# Interface variants of a minibinder against a cupin domain

## The starting design

The starting design was a 65-residue minibinder whose two helices lay across the strands of a cupin type-2 domain-containing protein from Alphaproteobacteria.

Target sequence: MKVWKNGDTAGITPPNHFGGLTVLDVVPFSGSNFSVQVSKAPKGGGGELHHHDDWSQVFYMISGEMTFDTGKERFKLSAGQAVLFEPHDPHYTINEADEESTYLVITVKQ

Starting binder sequence: PTLEEAKREFLEANRRFMEAMRRRRELKGTGGGAEAEREFQFALRELVKAARELYEAWEAAMRAQ

This is the structural model for those sequences.
């Protein structure tokens, strides 16, 4: 188990993410079938269109807004709202608002 | 809750969510499909609640270090 310290909150920018978006592990994949990550996205931060073959992902907004685009529809979520992407559900994410967004990404392997 | 308690609660919510996903797929298009969908939506809400509580406990533990 990786131990995180107060002030160690910068996180990393994952591959295929842009605009200053960062991710910090709350619970990493470490011999388990799930992870919980917190993401922070400044204005213009987001992730490129992608999907997962074996993962479900739930995005849960803590604060701010994020825009999601599935190729078929485009919508925004704000604090308290969530969306589920099942395997093979494509999604693109971007923060179009001025305020930095904070949200959880819950990943569950099948 | 403590961080360990929140982690345990999340693990249980995740197990139930995985089972609900499996049953939803299994019963799709059958007489049990509507109930399986309702159970899935409930399990999804519980997963999100447990994740939020886990994040809050994790934040509190990190702040105290």
């Amino acid at each position: 188990m990786k131990v995180w310290k107060n002030g160690d909150t910068a996180g990393i920018t994952p591959p295929n993410h842009f605009g200053g978006l960062t991710v910090l592990d709350v619970v990493p994949f470490s011999g388990s079938n799930f992870s919980v990550q917190v993401s922070k996205a400044p204005k213009g931060g987001g992730g490129e269109l992608h999907h997962h073959d074996d993962w479900s992902q739930v995005f849960y907004m803590i604060s701010g807004e994020m825009t999601f685009d599935t190729g078929k529809e485009r919508f925004k979520l704000s604090a308290g709202q969530a969306v589920l992407f099942e395997p093979h559900d494509p999604h693109y994410t971007i923060n179009e608002a001025d305020e930095e967004s904070t949200y959880l990404v819950i990943t569950v392997k099948q | 809750p403590t961080l360990e308690e929140a982690k345990r609660e999340f693990l249980e919510a995740n197990r139930r969510f995985m089972e609900a996903m499996r049953r939803r797929r299994e019963l799709k298009g059958t007489g049990g499909g509507a109930e399986a969908e309702r159970e899935f939506q409930f399990a999804l809400r519980e997963l999100v609640k447990a994740a939020r509580e886990l994040y809050e406990a994790w934040e509190a533990a990190m702040r105290a270090q």

All structures and outcomes described here were computed, and none reflects a measured affinity.

On binder helix 1, F10, L11 and N14 gathered around target F34, F17 and M18 rested on target V108, and R24 formed a salt bridge with target E86. On helix 2, F40 and L44 covered target L84, while V48 and R52 met target Y60. Further along, Y55 lay against target V38, I62 and L104, and W58 against target L24 and V26.

In each round, a script edited the best binder so far, called the parent sequence. Edits were carried forward only when the variant ranked above its parent.

## The strand surface and its margins

Round 1 combined F17Q and L54Y, replacing side chains that lay on target V108 and V27, respectively. With these edits, the complex was predicted to form far less readily. The variant could not be placed reliably on the target, so its contacts are unknown. Glutamine may have weakened a hydrophobic patch, or tyrosine may have crowded its site, but the two effects were not separated.

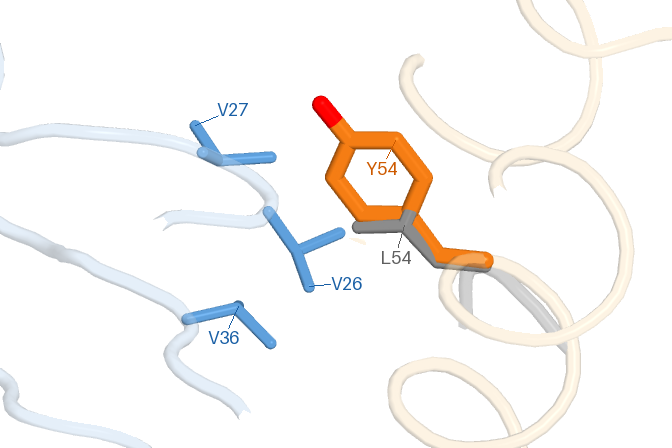
L54Y, laid onto the parent's pose near target V26, V27 and V36, with the old side chain in gray, the new one in orange and target residues in blue. Each close-up shows one of several predicted models, with close polar atoms joined by dashes; only those that persist from model to model count as bonds in the text.

Round 2 made the edit R24H at the helix 1 arginine paired with target E86. The variant seemed, in the prediction, to bind less strongly than the parent sequence. H24 held no lasting contact, although binder R25 took up a salt bridge with target E86 and binder N14 gained a hydrogen bond to target N33. Histidine is shorter than arginine and mostly uncharged, and the substitute contacts apparently did not make up for the original pair.

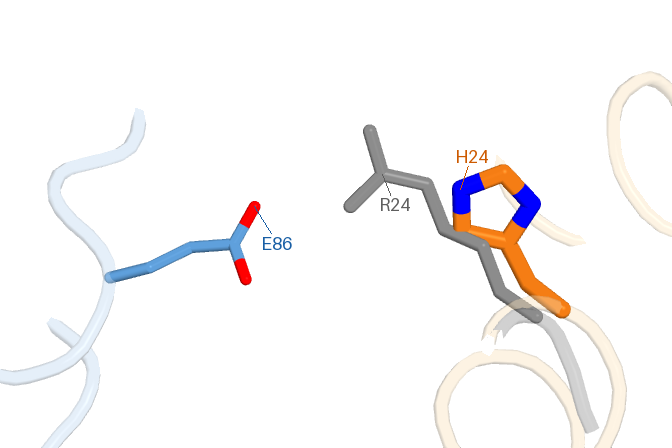
R24H beside target E86.

Round 3 introduced R63T near the end of helix 2, where arginine only grazed target N6. Against the target, the variant was predicted to perform on par with the parent sequence. Threonine brushed the same residue, suggesting that this peripheral side chain contributed little.

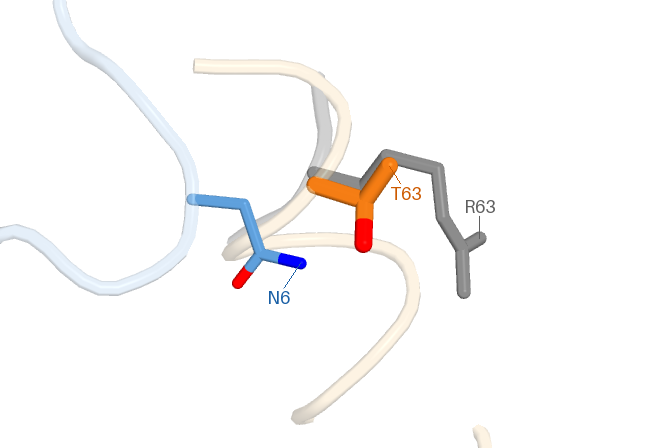
R63T near target N6.

Round 4 paired L11Y, at a contact with target F34, with F40D, at a contact with target L84. The edited binder was expected to form its complex less readily. Y11 stayed against target F34 and binder W58 gained target V38, but D40 made no stable contact. Exchanging an aromatic ring for a charge beside a leucine is the likelier cause, though F40D was not tested alone.

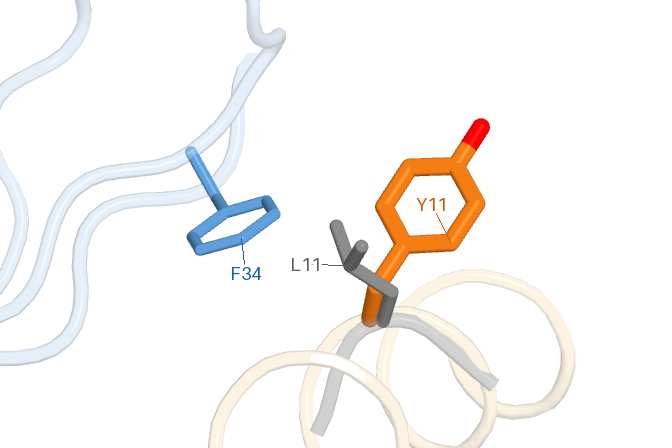
L11Y beside target F34.

Round 5 tested M62Q, at a helix 2 methionine that rested on target W4, K5 and N6. Modelled binding was about as strong as that of the parent sequence. Glutamine only skimmed target K5, N6 and T9, while binder R52 gained a hydrogen bond to target Y60. The methionine's packing therefore appeared dispensable or easily offset.

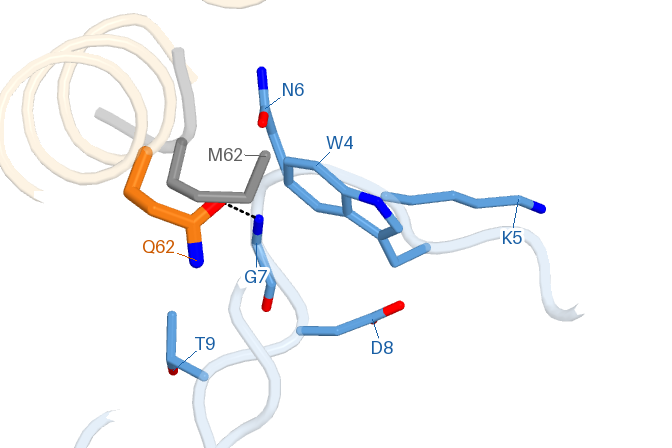
M62Q alongside the target segment from W4 to T9.

## Around target Y60

Round 6 made the edit V48L in the middle of helix 2, where valine touched target Y60. The variant's predicted performance was far better, and it became the parent sequence. Leucine kept target Y60 and also reached target A82. Elsewhere, binder F17 gained target V58 and binder W58 gained target V38, while binder A51 and R52 parted from target I106 and Y60, respectively. The longer side chain probably filled space that valine left open and let the helices settle differently.

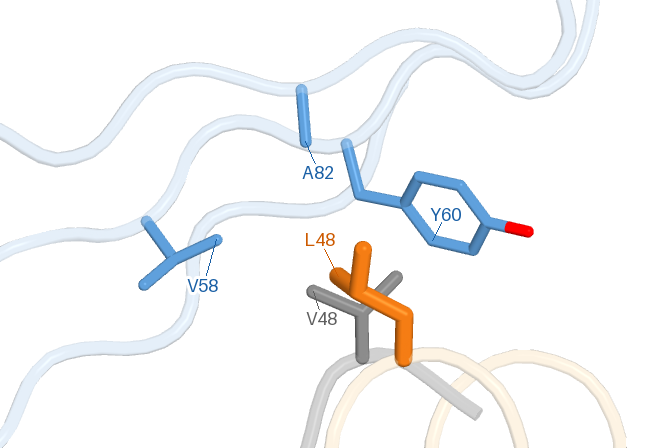
V48L among target V58, Y60 and A82.

Round 7 introduced R52V at an arginine that now lay against target I62. With this edit, the complex was predicted to form less readily. Valine touched target Y60 instead, and binder A51 and L54 picked up target I106 and V27, respectively. A short, beta-branched residue has less reach and suits a helix less well, either of which may have mattered in this background.

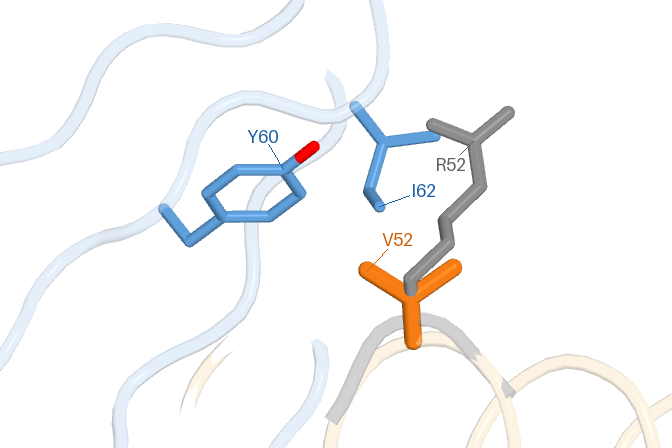
R52V with target Y60 and I62.

Round 8 combined R24Y, at the salt bridge to target E86, with L48I, at the contact with target Y60 and A82. The variant appeared in the model to bind far less strongly than the parent sequence. Y24 found no steady partner, and I48 touched target V58 and Y60 but not A82. Binder F17 also lost target V58, and binder L47 lost target I106. The broken charge pair and the altered branching could both have contributed, in line with rounds 2 and 6.

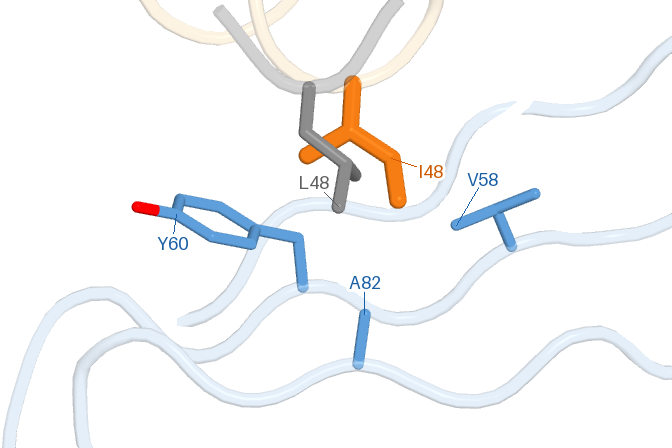
L48I among target V58, Y60 and A82.

## From target V26 across to V108

Round 9 joined E4R, at a helix 1 position with no stable contact, to W58G, at the tryptophan covering target L24, V26 and V38. The variant was computed to perform far worse than the parent sequence. R4 reached target M1, whereas G58 merely grazed target W4. Binder F17 gained target L84, and binder Y55 gained target W4. Removing the large ring from a hydrophobic patch probably dominated, and glycine may also have loosened the helix, although neither edit was isolated.

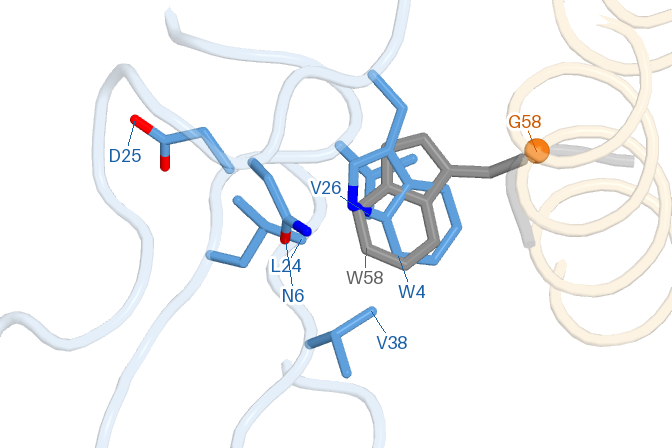
W58G with nearby target residues, including W4, L24, V26 and V38.

Round 10 combined L11P and L47F, replacing leucines that touched target F34 and I106, respectively. The complex was expected to form about as readily as before. P11 remained on target F34, and F47 spanned target V58 and I106. Binder F17 and R52 gained target L84 and Y60, respectively, and binder R25 formed a hydrogen bond to target Q110. Because proline disrupts helices, a cost at position 11 may have masked a benefit at 47.

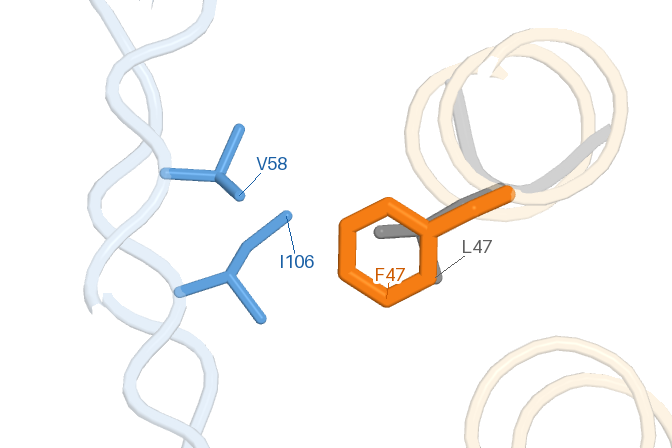
L47F beside target V58 and I106.

Round 11 made two helix 1 edits, L3F and M18V. L3 had no persistent contact, while M18 lay on target N33 and V108. The variant was predicted to bind more strongly, and both edits entered the parent sequence. F3 settled against target V26, whereas V18 only brushed target V108. Extending hydrophobic coverage with the new ring is a plausible explanation, but the credit belongs to the pair.

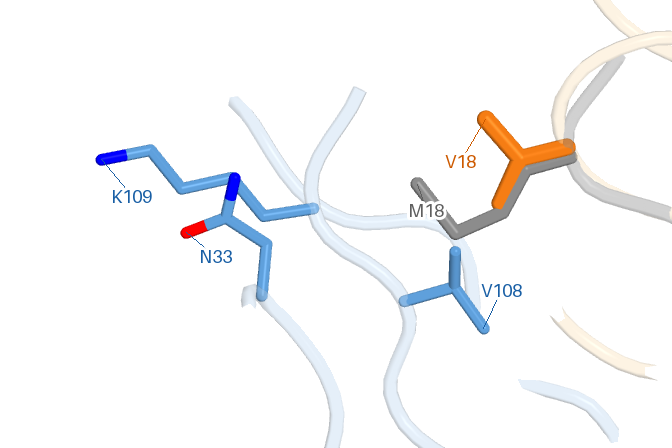
M18V near target N33, V108 and K109.

## The polar rim

Round 12 tested R52Q, with the arginine now contacting target Y60 and I62. Predicted performance was on par with the parent sequence. Glutamine lay against target Y60 and formed a hydrogen bond with it, while binder Y55 gained target T102. A flexible, helix-compatible polar residue seemed able to stand in for arginine, so the positive charge was probably not essential.

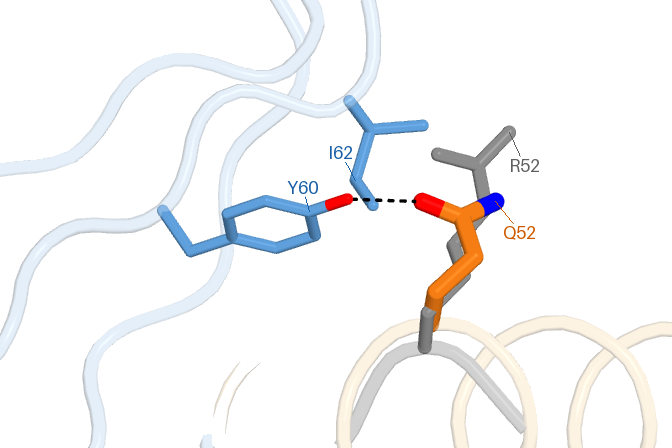
R52Q with target Y60 and I62.

Round 13 paired K28H in the binder's loop with E59L on helix 2, neither at a site of steady target contact. The edited binder was predicted to form its complex about as readily as the parent sequence. The new side chains also stayed clear of the target, consistent with positions outside the interface.

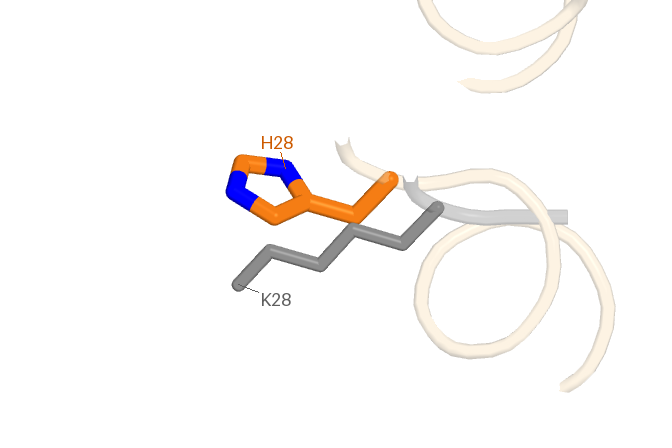
K28H, with no target residue near enough to be drawn.

Round 14 combined K7S and R25Q on helix 1. K7 had rested on target V27, and R25 had formed a hydrogen bond to target Q110. Modelled binding was weaker than that of the parent sequence. Neither replacement kept a stable contact. Both are shorter and uncharged, so lost reach or lost charge at either site could account for the decline.

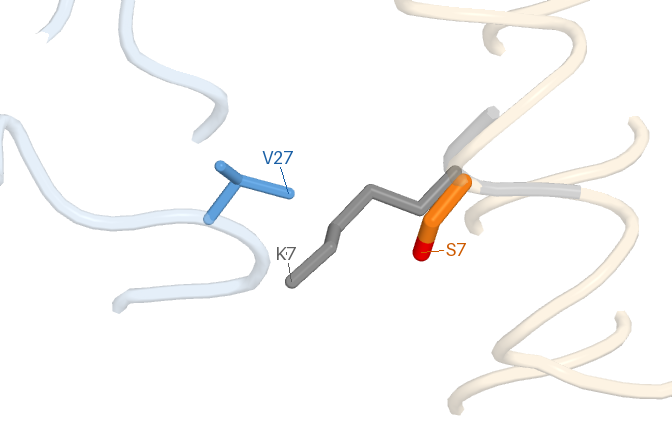
K7S beside target V27.

## Target F34 and the central strands

Round 15 brought together L11A and L47F, at the leucines on target F34 and I106. The variant was predicted to perform better and became the parent sequence. A11 still touched target F34, and F47 stretched across target V58, I106 and V108. Set beside round 10, this suggests that the broad ring helped when accompanied by helix-favoring alanine. However, the parent had changed between those rounds, and L47F was never tested alone.

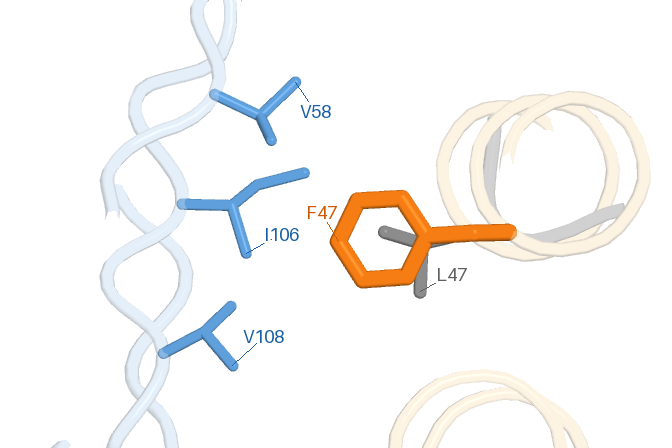
L47F among target V58, I106 and V108.

Round 16 combined A11E, at the contact with target F34, and R52V, at the contact with target Y60 and I62. The complex was expected to form about as readily as that of the parent sequence. E11 stayed on target F34, V52 kept only target Y60, and binder F10 lost target I106. The contacts do not explain why R52V was tolerated here but not in round 7. The glutamate or the edits retained in between may have compensated.

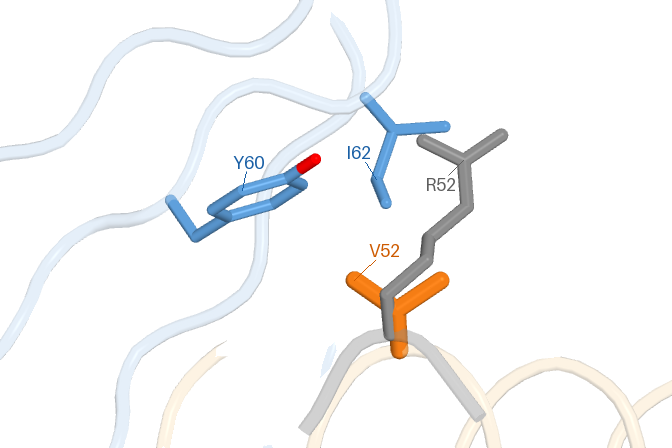
R52V beside target Y60 and I62.

Round 17 paired F47H with R52V. F47 had covered target V58, I106 and V108, and R52 had touched target Y60 and I62. The variant seemed, as modelled, to bind less strongly than the parent sequence. H47 retained only target I106, and V52 had no lasting contact. The smaller, more polar ring probably suited this aliphatic patch poorly, although R52V may have shared the cost.

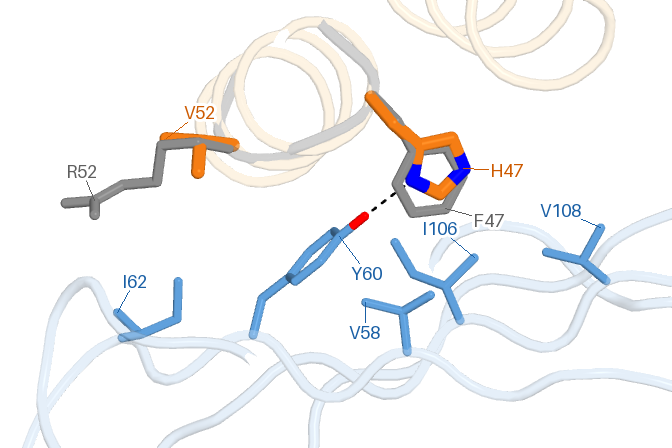
F47H and R52V with target V58, Y60, I62, I106 and V108.

## The interface as a whole

The best design overall was the round 15 variant, carrying L3F, L11A, M18V, L47F and V48L. Its interface was modelled with confidence, and it was predicted to perform far better than the starting design.

Final binder sequence: PTFEEAKREFAEANRRFVEAMRRRRELKGTGGGAEAEREFQFALREFLKAARELYEAWEAAMRAQ

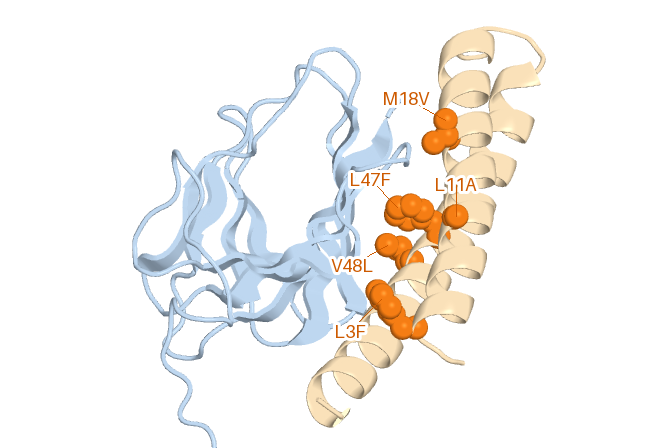
The final complex, with the target in pale blue, the binder in pale orange and side chains that differ from the start as orange spheres.

The predictions favor broad hydrophobic coverage of the target's strands. The clearest preference is for leucine over valine at binder position 48, reaching target Y60 and A82. Paired edits support phenylalanine at 47 over target V58, I106 and V108, tryptophan at 58 over target L24, V26 and V38, and possibly phenylalanine at 3 on target V26. They also point to keeping binder F17, F40 and L54 nonpolar. Binder F10 and Y55 lie on the same surface but were never varied.

At the rim, the predictions favor long side chains: arginine at binder position 24 for target E86 and, judged together, K7 and R25 for target V27 and Q110. Binder position 52 accepts arginine or glutamine more reliably than valine, alanine suffices at 11, and positions 28, 59, 62 and 63 tolerated the edits tried. The changes to avoid are those that break the salt bridge from position 24, strip large side chains from the hydrophobic patches, or put polar groups in their place.